Scientist: The target is a helix-turn-helix transcriptional regulator from Pseudomonadota, or possibly one domain of it: MPKPSPAPPPPGPARRRIAANVKRHRAERGLSQEKLAELASFHRTYVSQLERCVTNITIDGLERLAVALDVDVTDLLRP

The starting design is a 94-residue minibinder: SEKEIEKKAKEIKEKTFNKADKFFDAMEEIQEKLSPEDYYRYKDLEKRIDGLQEELEDAKPEEVEEVAKKLEELIKEANAFLEEAKKSVAEAAQ

Computed backbone of the complex, before any changes:
């Protein structure tokens, strides 16, 4: 069913968890968003959008972030 | 020189991106407390800033100053909004 609102709905729990976990793991390693994007082969703006929870990510993209952050992909999804 | 132009362009990009980052960091502190009207305004600004950031990231060195100027003007508008939104959030918390 189409959504009735002109504004997009808030992101769900998984996207919010990913946003928070990516930000936390990046900060723990002292990485800037630019450096993380470089390591994971993303545009810098994409990492910013992901951490602000305004864009989606593919499973492959999430795995690239997990590799760049040296964590398991499940660490990016856990509460 | 071409190398000097590229170096200056990189410095302008980095400085401008950092200004956008500061705005978004500050908004993170209050976004859950925004009125519906202010939330809509924030999301409009966010979309416009992200669009110009993508344009800036993809800009050729000779284009960087022009795009950065547009983005900085938008960030100035966003920061004015931020100050008003902070007041509204603080008043609602009383």
């Amino acid at each position: 069913m189409p959504k009735p609102s002109p504004a997009p709905p808030p992101p769900g729990p998984a996207r919010r968890r990913i946003a928070a976990n990516v930000k936390r793991h990046r900060a723990e390693r002292g990485l800037s968003q630019e450096k993380l994007a470089e390591l994971a082969s993303f545009h810098r703006t994409y990492v910013s959008q992901l951490e602000r929870c305004v864009t989606n990510i593919t499973i492959d993209g999430l795995e690239r972030l997990a590799v760049a952050l040296d964590v398991d992909v499940t660490d990016l999804l856990r509460p | 020189s071409e190398k000097e132009i590229e170096k200056k362009a990189k410095e302008i990009k980095e400085k401008t991106f950092n200004k956008a980052d500061k705005f978004f960091d500050a908004m993170e502190e209050i976004q859950e407390k925004l009125s519906p009207e202010d939330y809509y305004r924030y999301k409009d600004l966010e979309k416009r800033i992200d669009g110009l950031q993508e344009e800036l990231e993809d800009a050729k060195p000779e284009e960087v100053e022009e795009v950065a100027k547009k983005l900085e003007e938008l960030i100035k508008e966003a920061n004015a909004f931020l100050e008003e939104a902070k007041k509204s959030v603080a008043e609602a918390a009383q």

Where do they meet?

Colleague: Mainly around the target's loop residue His43 and the helical stretch from Arg44 to Arg52. Binder helix 1 presents Phe17, Asp21 and Phe24 to this patch, while helix 2 presents Glu46, Asp50, Glu54 and Glu57. All structures and outcomes here are computed predictions, not measurements.

Scientist: What does the binder mutation Y40I do?

Colleague: Tyr40, on helix 2, has no steady target contact. The mutation is predicted to be harmful. Isoleucine makes no steady contact either, and binder Glu54 loses its hydrogen bond to target Gln49. The local contacts don't explain why.

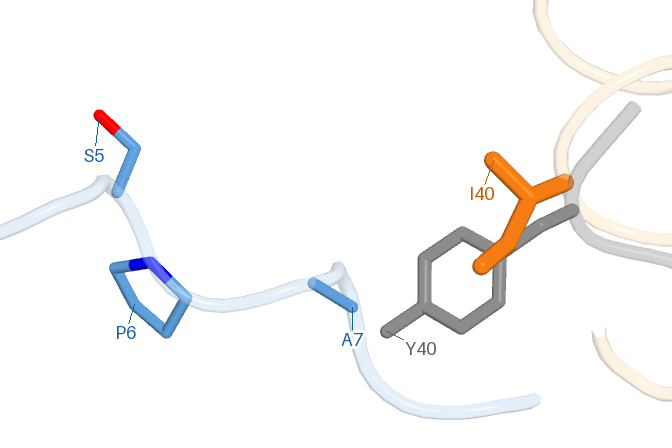
Y40I is shown with the old side chain gray, the new one orange, and target Ser5, Pro6 and Ala7 blue. Dashes in these pictures mark polar contacts in a single prediction; the text follows the consensus of the predictions, so the two can differ.

Scientist: How about F24E, E54S and E57R together?

Colleague: Phe24 rests against target Arg52. Glu54 contacts target Thr45 and hydrogen-bonds to Gln49. Glu57 lies against target His43 and Arg44, hydrogen-bonding to the backbone of Arg44 and Thr45 and to the Thr45 side chain. This candidate is expected to be a much weaker binder. It has no reliable pose, and the blame can't be divided among the mutations.

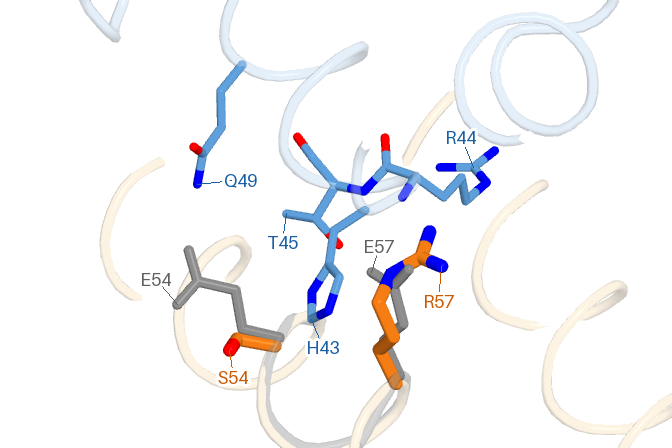
E57R and E54S are laid onto the earlier pose beside target His43, Arg44, Thr45 and Gln49.

Scientist: And F17Y, D50E and E54D?

Colleague: Phe17 leans on target Arg44, Asp50 touches target Gln49 and forms a salt bridge with Arg52, and Glu54 meets target Thr45 and Gln49. The set is predicted to be very harmful, leaving the pose uncertain. Charges are unchanged, so side-chain reach or the added hydroxyl may matter.

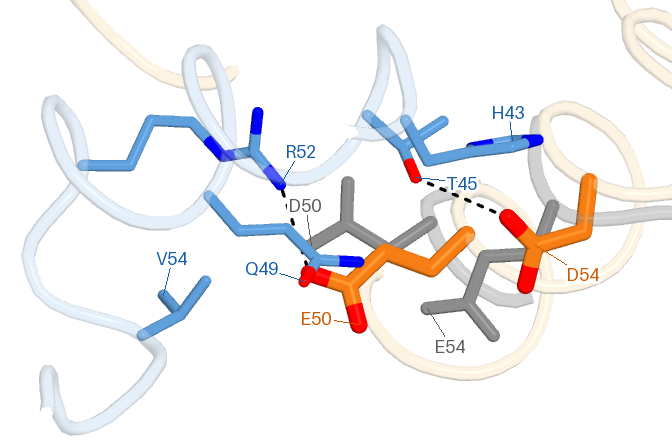
D50E and E54D appear near target Thr45, Gln49 and Arg52.

Scientist: What about E57R alone?

Colleague: Glu57 is the residue holding the target backbone at Arg44 and Thr45. A much weaker binder is expected, and no dependable pose emerges. A carboxylate can accept hydrogen bonds from backbone NH groups. Arginine cannot, and its charge probably also conflicts with target Arg44.

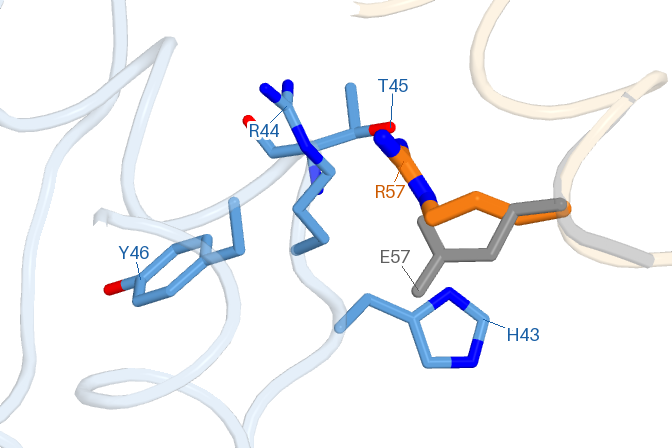
E57R is overlaid on the earlier pose with target His43, Arg44, Thr45 and Tyr46.

Scientist: How do D50S, Q53H and D58M fare?

Colleague: On helix 2, Asp50 pairs with target Arg52, Gln53 grazes target Arg44 and Thr45, and Asp58 just reaches target His43. The combination is predicted to be very harmful. Losing the salt bridge is a plausible cause, but there is no trustworthy pose and no mutation is isolated.

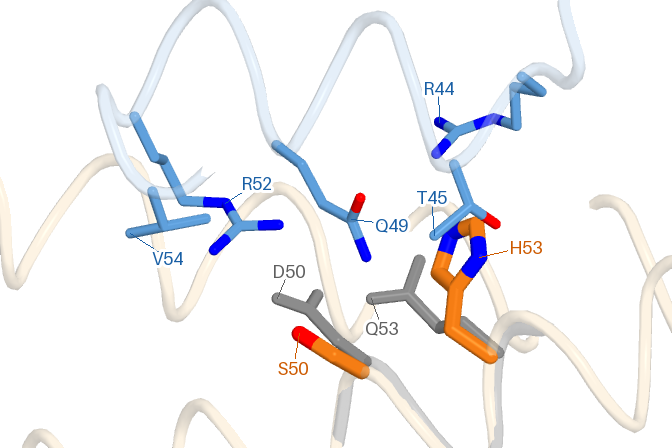
D50S and Q53H are placed on the earlier pose near target Arg44, Thr45, Gln49 and Arg52.

Scientist: What happens with F17V, Y40Q and D58N?

Colleague: Phe17 contacts target Arg44, Tyr40 has no regular partner, and Asp58 brushes target His43. This candidate is expected to be a weaker binder. Its placement is unresolved, though valine may be too short to cover the arginine as a ring does.

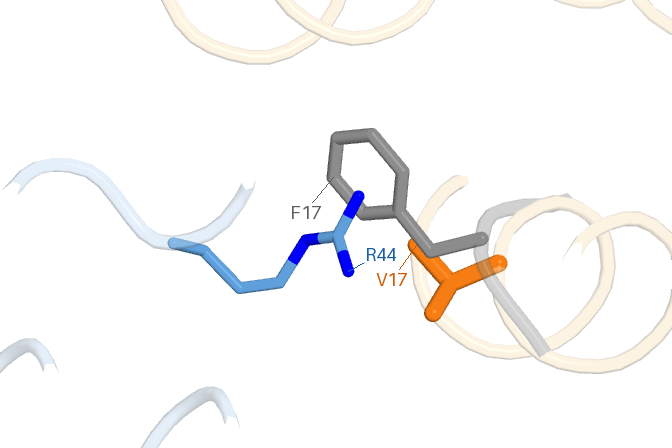
F17V is shown beside target Arg44.

Scientist: And Y40M?

Colleague: Again, Tyr40 has no lasting contact with the target. The mutation is predicted to be harmless, with no gain, so the starting design remains the best design so far. Methionine settles against target Pro4. Its flexible chain may be easier to accommodate than branched isoleucine.

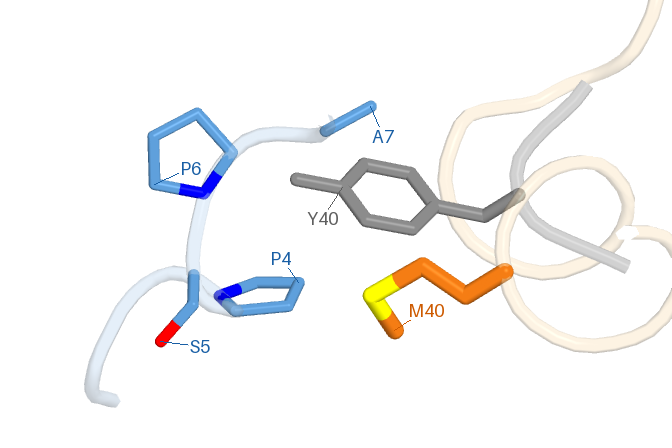
Y40M appears with target Pro4, Ser5, Pro6 and Ala7.

Scientist: What of N18L, F24I and D58L?

Colleague: Asn18, on helix 1, has no steady target partner, Phe24 lies against target Arg52, and Asp58 skims target His43. The result is expected to be a far weaker binder, with no clear pose. Isoleucine lacks a flat face to offer arginine, although either leucine could also be responsible.

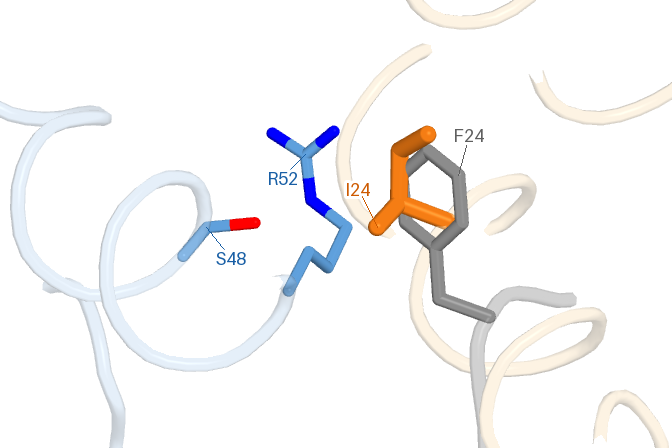
F24I is drawn with target Ser48 and Arg52.

Scientist: How about A20Y, E28D and Q53A?

Colleague: On helix 1, Ala20 makes no steady target contact and Glu28 forms a salt bridge with target Lys23. Gln53 lightly touches target Arg44 and Thr45. Together the mutations are predicted to be helpful, and all carry forward into the best design so far. Tyr20 sits against target Ser48 and hydrogen-bonds to it and to Arg52. Asp28 keeps the salt bridge, and Ala53 grazes target Thr45. Tyrosine's reach and hydroxyl may explain the gain, but this candidate alone can't establish that.

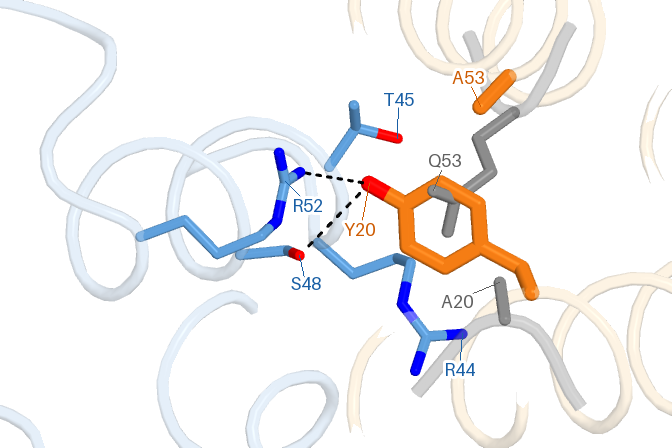
A20Y and Q53A are shown with target Arg44, Thr45, Ser48 and Arg52.

Scientist: From there, what do E46D, A53L and E57D do?

Colleague: Glu46 forms a salt bridge with target Arg52, Ala53 brushes target Thr45, and Glu57 bonds to the target backbone. These mutations are predicted to be very harmful, and no reliable pose results. The shorter acids may fall short of their partners, or leucine may crowd the interface.

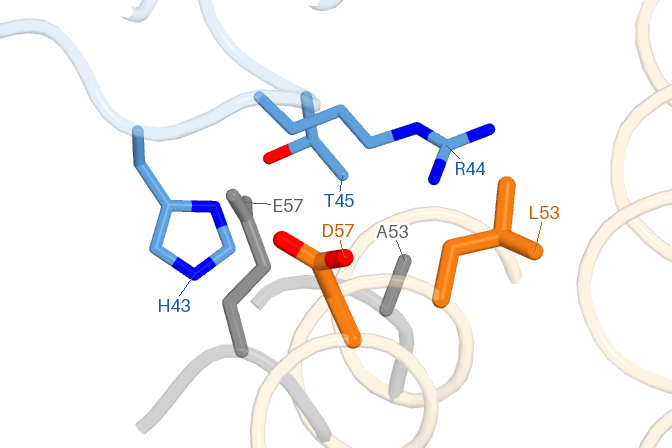
E57D and A53L appear beside target His43, Arg44 and Thr45.

Scientist: And Y20T?

Colleague: Tyr20 hydrogen-bonds to target Ser48 and Arg52. With threonine, the design is expected to be a weaker binder. Thr20 only grazes target Arg44, which suggests that a hydroxyl here needs the long ring to deliver it to those partners.

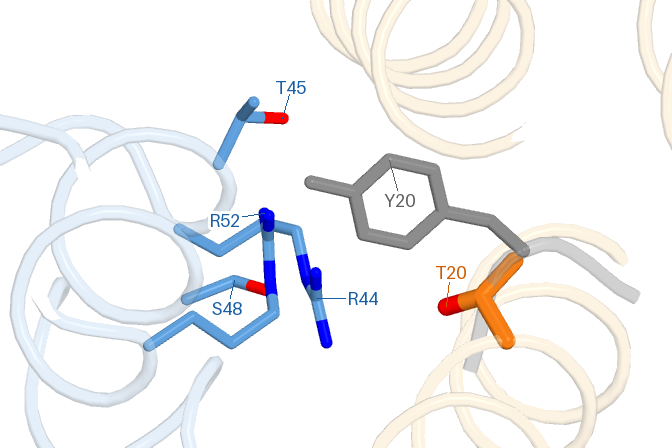
Y20T is drawn near target Arg44, Ser48 and Arg52.

Scientist: What does E46Q change?

Colleague: Glu46 lies against target Arg52 and pairs with its charge. The mutation is predicted to be harmless, but brings no improvement and isn't kept. Gln46 hydrogen-bonds to the same arginine, so a neutral polar contact seems sufficient.

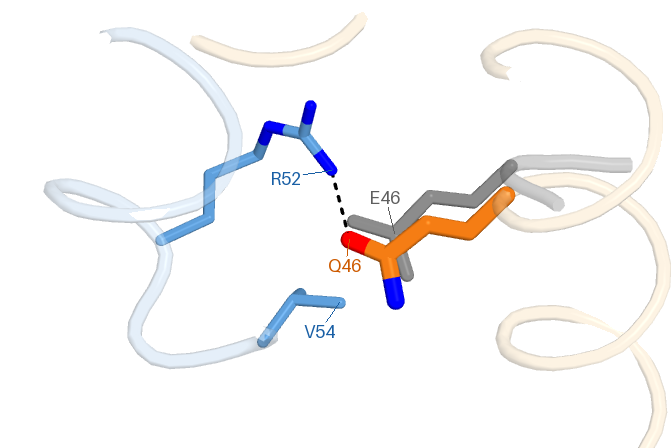
E46Q is shown with target Arg52 and Val54.

Scientist: What about D21E, E54H and E57H?

Colleague: Asp21 forms a salt bridge with target Arg44, Glu54 hydrogen-bonds to target Gln49, and Glu57 holds the target backbone. A much weaker binder is expected. Glu21 turns to target Arg26 and Gln33, both histidines touch target His43, and His57 contacts target Arg44 without the backbone bonds. Hydrogen bonds from binder Tyr20 to target Ser48 and binder Asp58 to target His43 also vanish, suggesting a shifted interface.

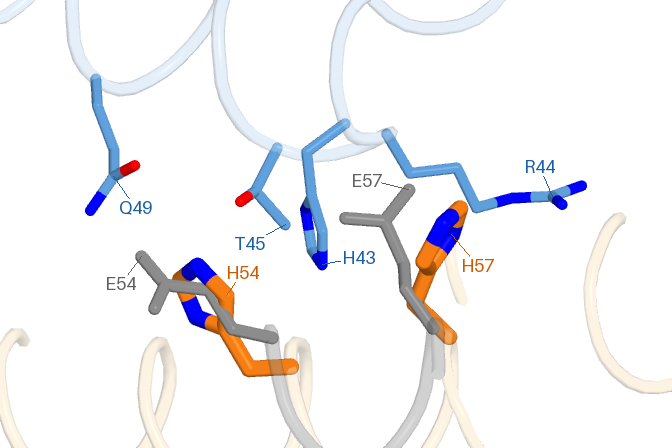
E57H and E54H appear with target His43, Arg44, Thr45 and Gln49.

Scientist: And E54Y?

Colleague: In the best design so far, Glu54 hydrogen-bonds to target Gln49. This candidate is expected to be a much stronger binder, and the mutation carries forward. Tyr54 keeps that bond, adds another to the backbone of target Tyr46, and nestles against target His43, Thr45, Tyr46 and Gln49. Nearby, binder Asp50 gains a hydrogen bond to target Gln49, while binder Ala53 and Asp58 close onto target Thr45 and His43, respectively. The ring probably fills space that glutamate leaves open while still offering a polar tip.

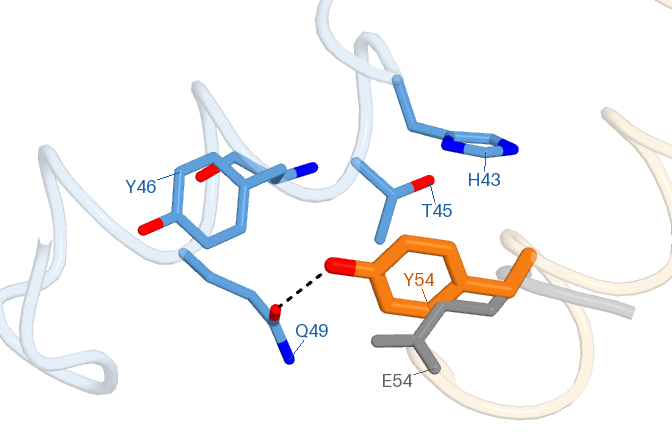
E54Y is shown among target His43, Thr45, Tyr46 and Gln49.

Scientist: How do F24D, D50L and A53N fare on that design?

Colleague: Phe24 and Asp50 both engage target Arg52, Asp50 also meets target Thr45 and Gln49, and Ala53 rests on that threonine. The set is predicted to be very harmful. No convincing pose appears, perhaps because the arginine loses an aromatic neighbour and a charge partner at once.

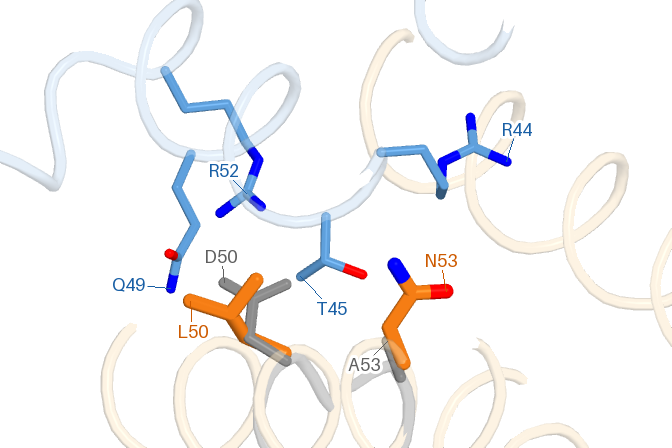
D50L and A53N are superimposed on the earlier pose by target Thr45, Gln49 and Arg52.

Scientist: What does F17Y do by itself?

Colleague: Phe17 lies against target Arg44. Adding the hydroxyl is predicted to be harmful. Tyr17 touches the same arginine, so the contacts don't explain the loss.

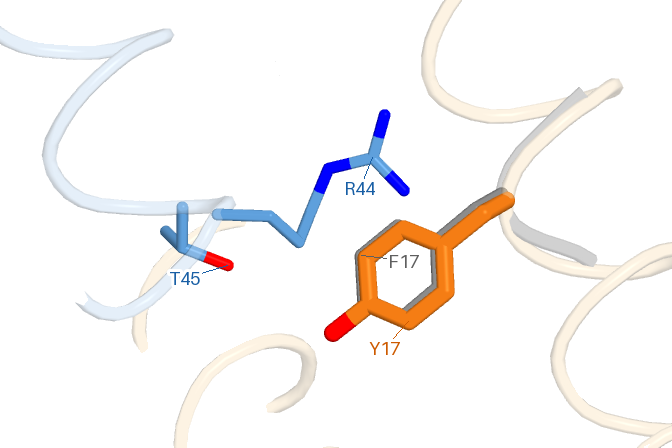
F17Y is drawn beside target Arg44 and Thr45.

Scientist: And A53Y, Y54H and E57Q?

Colleague: Ala53 contacts target Thr45, Tyr54 spans the target patch between His43 and Gln49, and Glu57 bonds to the target backbone. The candidate is expected to be a far weaker binder, and its pose is uncertain. Crowding at position 53, a smaller ring at 54 and lost charge at 57 could each contribute.

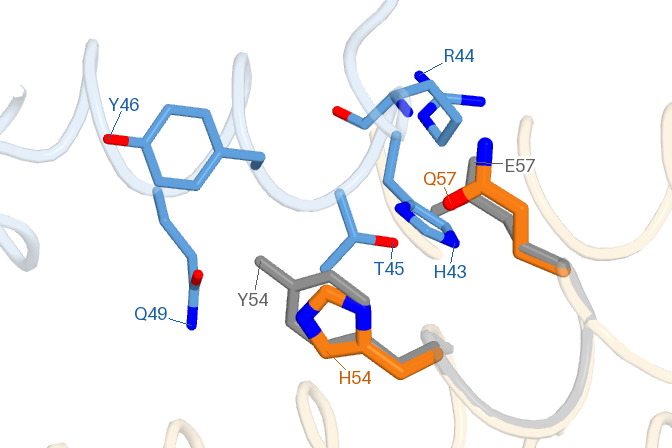
Y54H and E57Q are laid onto the earlier pose with target His43, Arg44, Thr45, Tyr46 and Gln49.

Scientist: What about E6K, F17Y and G51A?

Colleague: Glu6 on helix 1 and Gly51 on helix 2 have no steady target contacts, while Phe17 meets target Arg44. Together the mutations are predicted to be very harmful. Lys6 and Ala51 find no steady partner, and Tyr17 touches target Arg44 and Thr45. Binder Tyr20 trades target Ser48 for Thr45, binder Asp50 leaves that threonine, and binder Glu46 picks up target Val54. The loss exceeds that of F17Y alone, so the other mutations probably add to it.

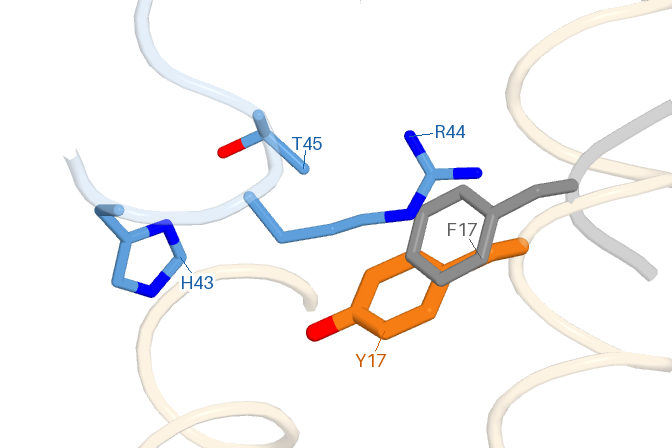
F17Y appears with target His43, Arg44 and Thr45.

Scientist: Which design is best overall?

Colleague: The one carrying A20Y, E28D, Q53A and E54Y: SEKEIEKKAKEIKEKTFNKYDKFFDAMDEIQEKLSPEDYYRYKDLEKRIDGLAYELEDAKPEEVEEVAKKLEELIKEANAFLEEAKKSVAEAAQ

It is expected to be a much stronger binder than the start, and its interface is modelled with confidence.

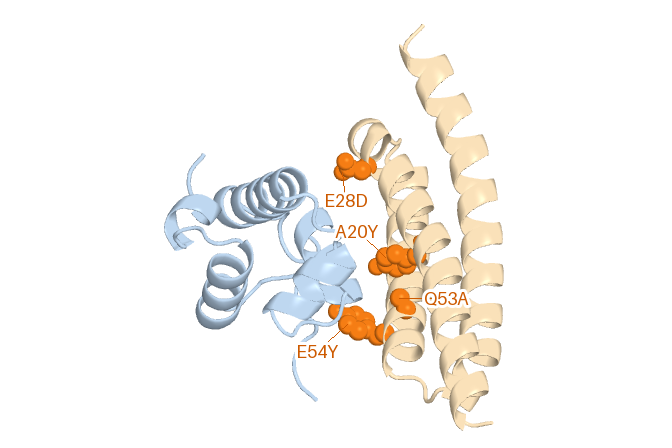
The whole final complex shows the target in pale blue and the binder in pale orange, with A20Y, E28D, Q53A and E54Y as orange spheres.

Scientist: So what does this target want from a binder?

Colleague: The predictions favor aromatic rings and well-placed acids around its His43 to Arg52 stretch. On binder helix 2, the clearest cases are Tyr54, which combines broad contact with hydrogen bonds, and Glu57, which holds the target backbone at Arg44 and Thr45. On helix 1, single mutations favor tyrosine over threonine at 20, facing target Ser48 and Arg52, and phenylalanine over tyrosine at 17, against target Arg44.

The models also favor keeping Asp21 for target Arg44, Phe24 and Asp50 for target Arg52, a small residue at 53, and Asp58 beside target His43, though that evidence comes from combined mutations. Either acid at 28 reaches target Lys23, position 46 tolerates glutamine, and position 40 tolerates methionine but not isoleucine. The predictions argue against arginine at 57, and against combinations that shorten or replace the acids at 50 and 57 or strip the rings from the target's arginines.